# Side-chain changes in a minibinder against a Listeria LXG protein

The target is an LXG domain-containing protein from Listeria, possibly just one domain of it. Its binding site is a long, mostly helical surface of aliphatic and aromatic side chains, interspersed with polar and charged ones.

Target sequence: MSKEVNLQQDEYNKISQKLSETHKQIISDLSKQCKEIKKLVAKDGCFQVNDLSPKITELLSVIDSDLIDGFEQVFESSETSISSFIEIISNCDTIC

The binder has 66 residues, forming two helices joined by a loop.

Starting binder: NALEELISLLKILISILKKLKKAVRSIVDEFISKGGPVKSTFSYFESIINYLENTVSDFEDFIKSN

Predicted complex (target, then binder):
């Protein structure tokens, strides 16, 4: 097994780990903030529906579900792409 | 006062998204410098952040008008 291939795989694994750590940390912070915003908006008529523009109402809905889901999908896709790239490099020694 | 609290929470959310954008850009740049093809991932993050920034700006303008 080539040491140069192992070192390059290790570097890509470190990048993937940084991405995963960023994912976990930021999603936790985002979920907390989205939850706080949703609690405030849902609280006992603290906001009348007419006080919020349609854009802000749409934003709050996105913040609760589509934003977090979108980021999860992007993080998972990026992590998968890095893993697939590492696998391709390993197979390229035999295919290319 | 509730509006002030909402604006404060939205500003914190924007700050977290800006940190996310910066962190992802750094990771993507490192991956690309080593030959990885992840440029489209950054565009998705940038689009979402721009949408949020524009919407928060509109909300702040609405609050100042009222």
């Amino acid at each position: 097994m080539s040491k140069e291939v192992n070192l390059q795989q290790d570097e890509y694994n470190k990048i993937s780990q940084k991405l995963s750590e960023t994912h976990k940390q930021i999603i936790s912070d985002l979920s907390k903030q989205c939850k706080e915003i949703k609690k405030l908006v849902a609280k006992d008529g603290c906001f009348q529906v007419n006080d919020l523009s349609p854009k802000i109402t749409e934003l709050l809905s996105v913040i609760d579900s589509d934003l977090i889901d979108g980021f999860e999908q992007v993080f998972e896709s990026s992590e998968t792409s890095i893993s697939s790239f590492i696998e391709i490099i390993s197979n390229c020694d035999t295919i290319c | 006062n509730a509006l002030e609290e909402l604006i404060s929470l939205l500003k914190i959310l924007i700050s977290i998204l800006k940190k996310l954008k910066k962190a992802v850009r750094s990771i993507v740049d490192e991956f690309i410098s080593k030959g990885g093809p992840v440029k489209s991932t950054f565009s998705y993050f940038e689009s979402i952040i721009n949408y949020l920034e524009n919407t928060v700006s509109d909300f702040e303008d609405f609050i100042k008008s009222n």

All structures here are computed, and each reported change in binding comes from a model's assessment of the interface, not from a measurement. Every step modifies the best design so far, called the template. Target residues are labelled as such, and all others belong to the binder.

## 1. Val24Asp/Phe62Lys

Val24, in the first helix, rests against target Phe75, while Phe62, in the second, lies against target Asp51. The pair is predicted to boost binding greatly and is carried forward.

Asp24 hydrogen-bonds to target His23, and Lys62 contacts target Leu52. The new hydrogen bond may help, as may a positive charge near an acidic target residue, but their contributions cannot be separated.

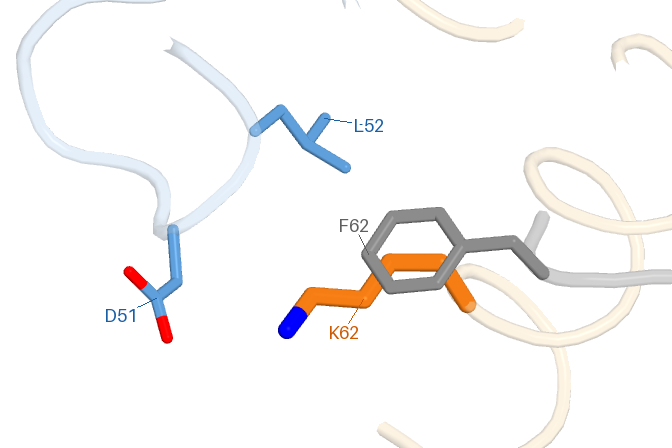
Phe62Lys beside target Asp51 and Leu52, with the old side chain gray, the new one orange and target residues blue. These views use one predicted model apiece and draw its polar contacts as dashes; the text counts only contacts that most of the models share.

## 2. Pro37Lys

Pro37 sits in the loop, touching target Phe85. The lysine variant is a better predicted binder and becomes the template.

Lys37 keeps that contact, while Leu9 and Lys34 each lose some packing. The contacts offer no clear explanation, though removing proline may let the loop settle more comfortably.

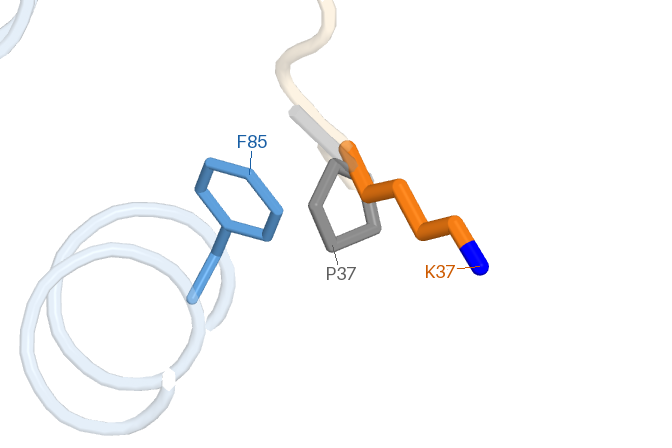
Pro37Lys next to target Phe85.

## 3. Leu9Ile/Ile27Leu

In the first helix, Leu9 touches target Ile37 and Leu40 and makes a backbone hydrogen bond with target Gln33. Ile27 meets target Lys18, Leu19 and Thr22. The predicted effect is negative, so the template stands.

Ile9 loses the hydrogen bond, Leu27 no longer reaches target Thr22, and Ile12 leaves target Gln33. Both swaps preserve size and hydrophobicity, which suggests that branching matters at one or both positions.

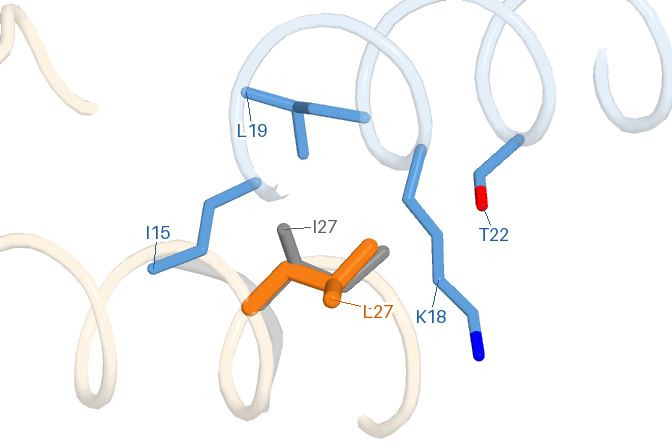
Ile27Leu among target Ile15, Lys18, Leu19 and Thr22.

## 4. Ile16Leu/Gly36Pro

Ile16, midway along the first helix, contacts target Gln33, and loop residue Gly36 only grazes target Tyr12 and Phe85. These changes are predicted to diminish binding and are dropped.

Leu16 trades target Gln33 for target Asp29 and Leu30. Pro36 takes over target Phe85 from Lys37, and Lys39 loses its hydrogen bond to target Ser77. A stiffer loop could be responsible, as could the altered helix packing.

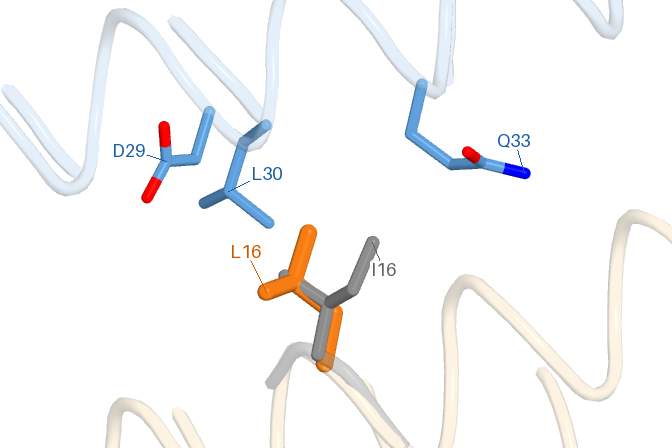
Ile16Leu with target Asp29, Leu30 and Gln33.

## 5. Phe45Tyr/Ile48Tyr

On the second helix, Phe45 lies against target Phe71 and Phe75, and Ile48 against target Leu67 and Phe71. The double change is predicted to be neutral and is not kept.

Both tyrosines retain those partners, and Tyr48 adds target Val62 and hydrogen bonds to target Asp66. Lys39, however, loses its bonds to target Ser77 and Ser78, possibly cancelling the gain.

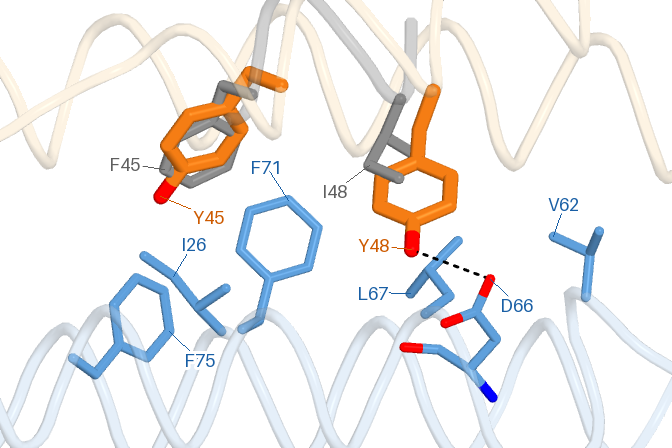
Phe45Tyr/Ile48Tyr with target Val62, Asp66, Leu67, Phe71 and Phe75.

## 6. Leu9Lys/Asp24Thr

Leu9 covers target Ile37 and Leu40, and Asp24 hydrogen-bonds to target His23. Replacing both is predicted to destabilize the complex, so both stay.

Lys9 keeps the leucine's contacts and adds a salt bridge to target Glu36, but Thr24 hardly reaches the target. The lost histidine bond is a plausible cause, although a charge beside hydrophobic residues may also be costly.

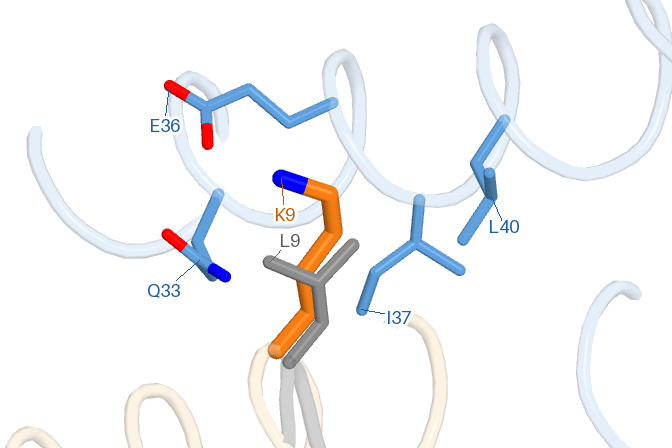
Leu9Lys near target Gln33, Glu36, Ile37 and Leu40.

## 7. Ala2Ser/Tyr44Lys

Ala2, near the N-terminus, skims target Leu40, Gly45 and Cys46. Tyr44, in the second helix, covers target Gly70, Phe71 and Val74 and hydrogen-bonds to the backbone of target Asp66. Predicted binding is about the same, and the template remains.

Ser2 hydrogen-bonds to target Asp44, while Lys44 preserves the tyrosine's contacts and adds a salt bridge to target Asp66. Such polar pairs may only just repay the cost of displacing water.

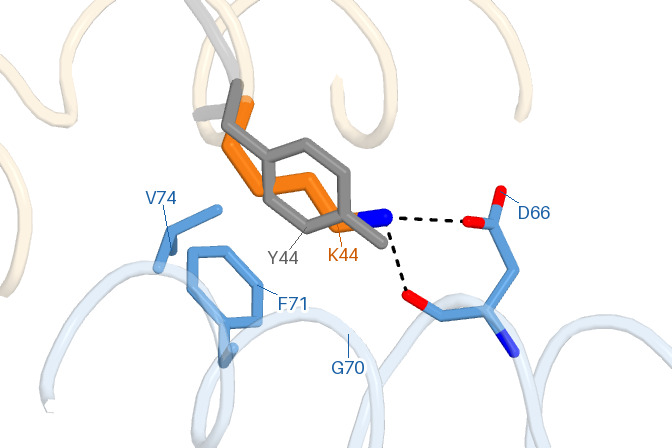
Tyr44Lys with target Asp66, Gly70, Phe71 and Val74.

## 8. Glu30Ile/Thr55Trp

Glu30, in the first helix, leans on target Ile15, and Thr55, in the second, brushes target Lys55. This variant is a far poorer predicted binder and is discarded.

Ile30 still touches target Ile15, and Trp55 reaches target Glu58 and Leu59. Meanwhile Leu6, Ile16 and Leu20 all lose contacts. The bulky indole may wedge the chains apart, though it is not tested alone.

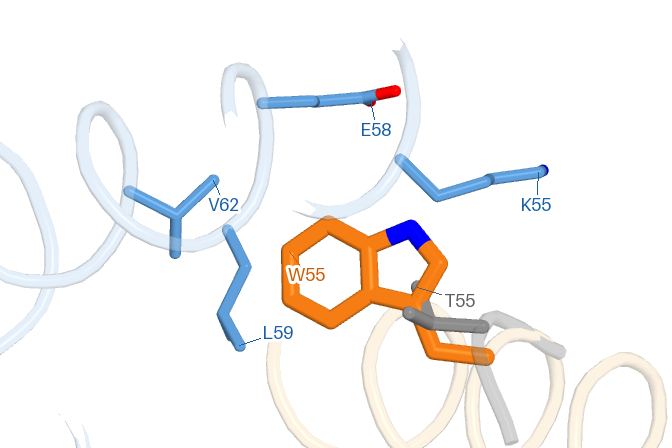
Thr55Trp beside target Lys55, Glu58, Leu59 and Val62.

## 9. Leu20Gly/Val28Thr

In the first helix, Leu20 sits against target Ile26 and Leu30, while Val28 scarcely meets target Leu19. The combination is predicted to be beneficial and joins the template.

Gly20 makes almost no contact, but Thr28 settles onto target Leu19, and Ile16 gains target Asp29 and Leu30. Glycine usually costs helix stability, yet less bulk here may let its neighbours fit better. The threonine could equally contribute.

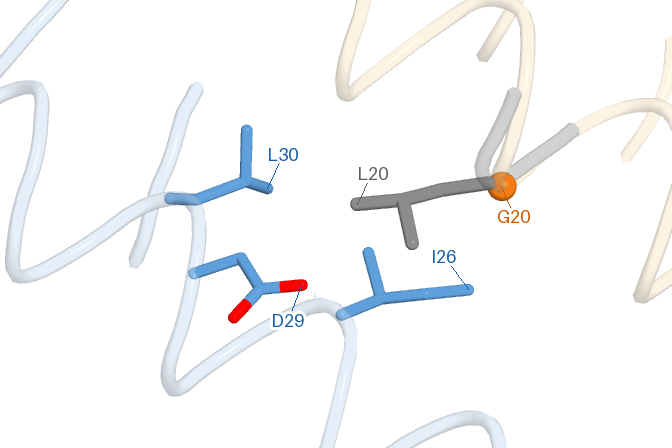
Leu20Gly opposite target Ile26, Asp29 and Leu30.

## 10. Lys34Phe

At the end of the first helix, Lys34 forms a salt bridge with target Glu11, touches target Ile15 and makes a backbone hydrogen bond with target Tyr12. The change is predicted to be strongly deleterious, and lysine stays.

The variant cannot be placed reliably on the target, so its contacts are unknown. Phenylalanine cannot form the salt bridge, which probably helps anchor this end of the binder.

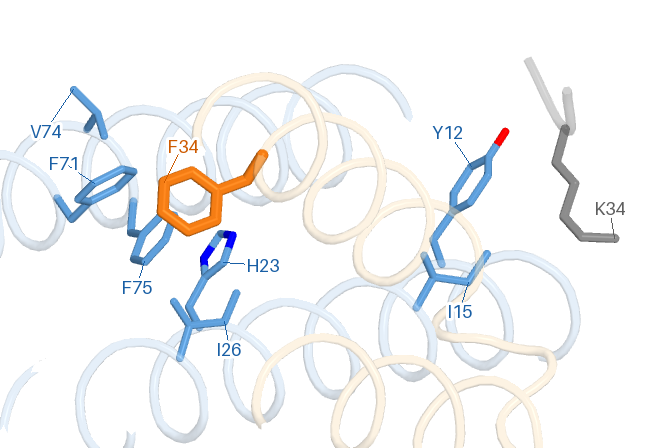
Lys34Phe laid onto the template's pose, with target residues including Tyr12 and Ile15.

## 11. Tyr44Lys

This change returns by itself, replacing the ring that lies over target Gly70, Phe71 and Val74. The predicted effect is negligible, and tyrosine is retained.

Lys44 touches the same residues and keeps the hydrogen bond to the backbone of target Asp66, this time without a salt bridge. Its methylene chain can apparently stand in for the ring.

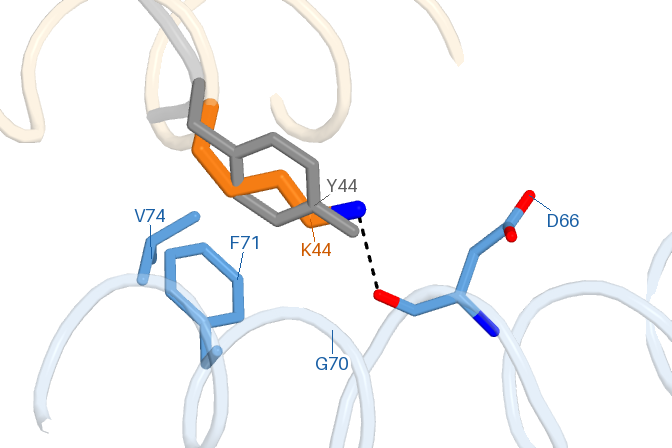
Tyr44Lys against target Asp66, Gly70, Phe71 and Val74.

## 12. Lys21Tyr/Tyr44Phe

Lys21, in the first helix, has no consistent target partner, while Tyr44 combines packing with its bond to the backbone of target Asp66. The pair is predicted to be neutral and is set aside.

Tyr21 finds no partner either. Phe44 keeps the packing without the hydrogen bond, suggesting that this bond is dispensable.

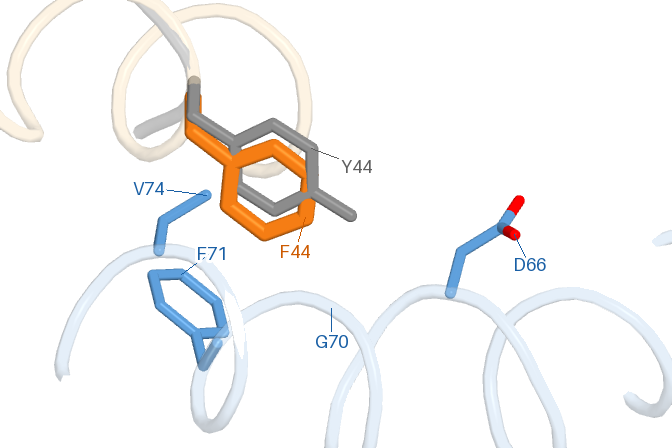
Tyr44Phe with target Asp66, Gly70, Phe71 and Val74.

## 13. Gly20Ala/Asp58Ser

Gly20 only grazes target Ile26, and Asp58, late in the second helix, forms a salt bridge with target Lys55. The variant is a comparable predicted binder, leaving the template unchanged.

Ala20 now rests on target Ile26, while Ser58 gives up the salt bridge. Either that charge pair contributes little or the alanine compensates for it.

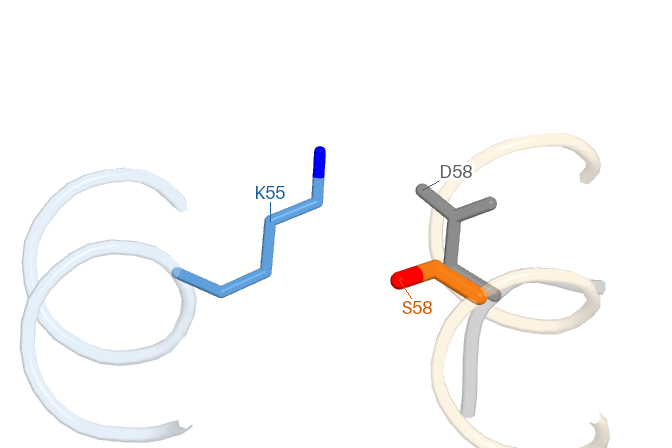
Asp58Ser beside target Lys55.

## 14. Gly20Ala/Tyr51Phe

Gly20, near target Ile26, now changes together with Tyr51, which touches target Glu58 and Val62 from the second helix. Predicted binding hardly moves, and neither change is kept.

Ala20 again meets target Ile26, and Phe51 adds target Leu59. There seems to be room for a methyl group at position 20 and little need for the hydroxyl at 51.

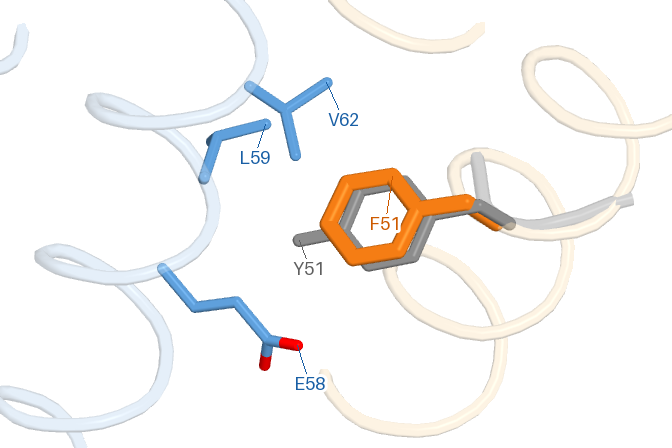
Tyr51Phe among target Glu58, Leu59 and Val62.

## 15. Leu17Ala/Lys37Arg

Leu17 reaches from the first helix to target Leu30, Leu67 and Phe71, and Lys37 lies on target Phe85. The predicted effect is neutral, so the template holds.

Arg37 keeps the lysine's contact, whereas Ala17 loses nearly all its packing. Leu13 shifts toward target Leu30 and Cys34, perhaps partly making up for the missing leucine.

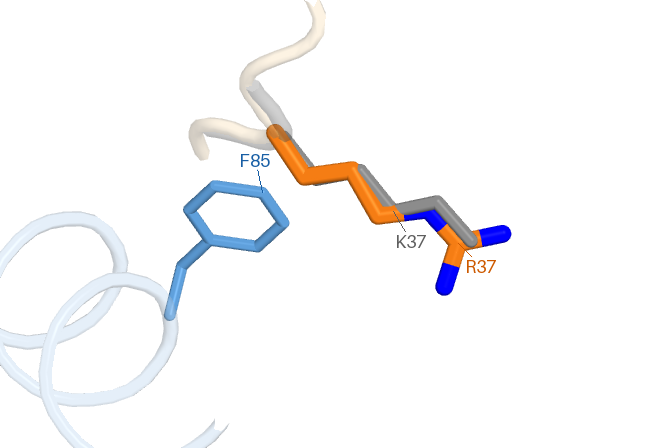
Lys37Arg next to target Phe85.

## 16. Ala2Thr

In the current template, Ala2 touches target loop residues Cys46 and Phe47. Threonine is predicted neither to stabilize nor to destabilize the complex and is not adopted.

Thr2 adds target Leu40, while Ile48 loses target Leu67. An extra contact so near the chain's end may be worth little.

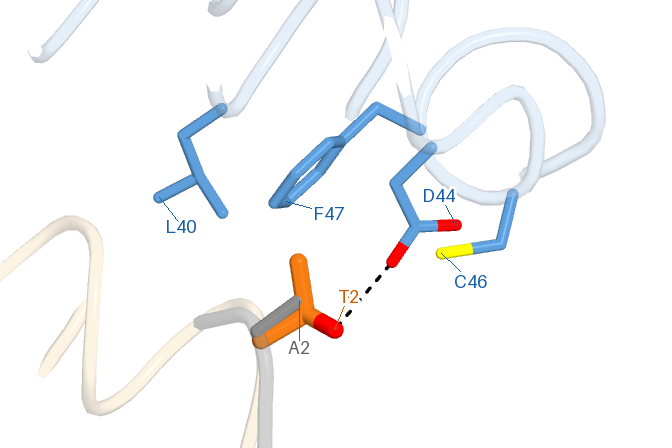
Ala2Thr with target Leu40, Asp44, Cys46 and Phe47.

## 17. Ile16Met/Glu30Ala

Ile16 spans target Asp29, Leu30 and Gln33, and Glu30 touches target Ile15. These changes are predicted to be neutral and are left out.

Met16 holds on to target Asp29 and Gln33, while Ala30 has no lasting contact. Glu30 therefore looks dispensable, which points tentatively to the tryptophan as the problem in step 8.

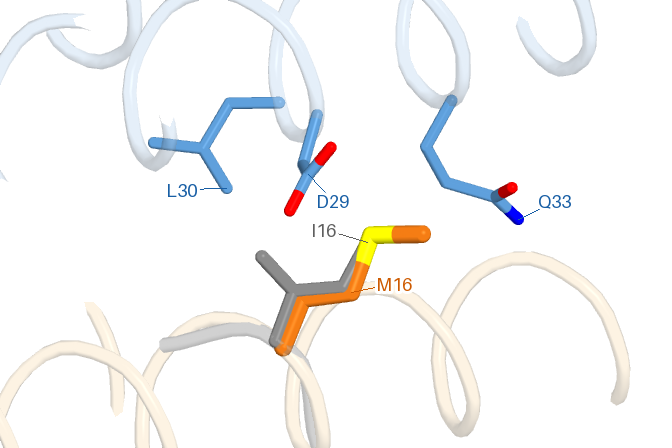
Ile16Met beside target Asp29, Leu30 and Gln33.

## 18. Ile27Asn/Lys62Ile

Ile27 contacts target Lys18, Leu19 and Thr22, and Lys62 meets target Leu52. The result is a similar predicted binder, and the template stays.

Asn27 keeps the other contacts and hydrogen-bonds to target Thr22, the partner that leucine lost in step 3. Ile62 adds target Lys55, and Glu30 forms a salt bridge with target Lys18. Fit may matter more than hydrophobicity at position 27.

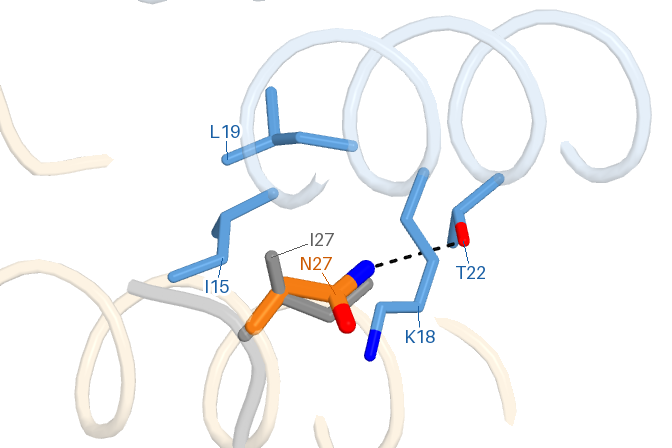
Ile27Asn among target Ile15, Lys18, Leu19 and Thr22.

## What this target wants from a binder

The best design is the template from step 9, which carries Leu20Gly/Val24Asp/Val28Thr/Pro37Lys/Phe62Lys and is a far better predicted binder than the starting sequence.

Final binder: NALEELISLLKILISILKKGKKADRSITDEFISKGGKVKSTFSYFESIINYLENTVSDFEDKIKSN

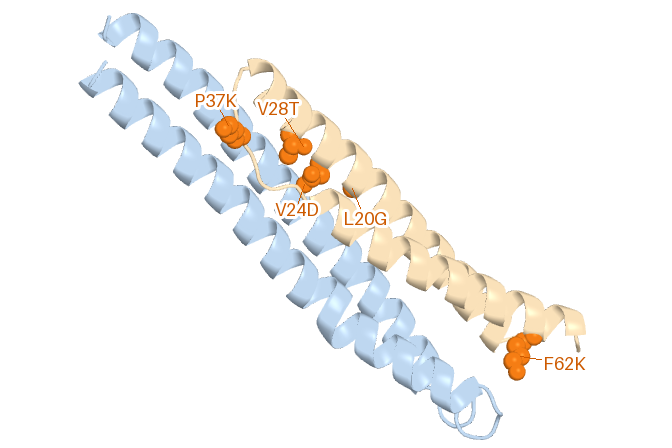
The final complex, with the target pale blue, the binder pale orange and side chains that differ from the start as orange spheres.

The predictions favor a long hydrophobic face built from both helices. Leu3, Leu6, Leu9 and Leu13 cover the region around target Ile37, Leu40 and Phe47. Phe31 meets target Tyr12, Ile15, Ile82 and Phe85, while Phe45 and Ile48 cover target Leu67, Phe71 and Phe75. Several of these positions are never varied, so their importance is inferred from modelled contacts.

Single changes support lysine at 34, beside target Glu11, and lysine over proline at 37. Paired changes, with less certainty, favor aspartate at 24 facing target His23, and a small residue at 20 together with threonine at 28. Position 44 accepts tyrosine, phenylalanine or lysine, all long enough to cover the same patch, and position 62 appears to accept isoleucine as well as lysine.

The predictions argue most strongly against phenylalanine at 34 and against tryptophan at 55 combined with isoleucine at 30. They also disfavor Leu9Ile/Ile27Leu, Ile16Leu/Gly36Pro and Leu9Lys/Asp24Thr. Extra polar bonds to target Asp44 or Asp66 bring no clear predicted gain, so a new contact is best judged alongside what happens to the rest of the interface.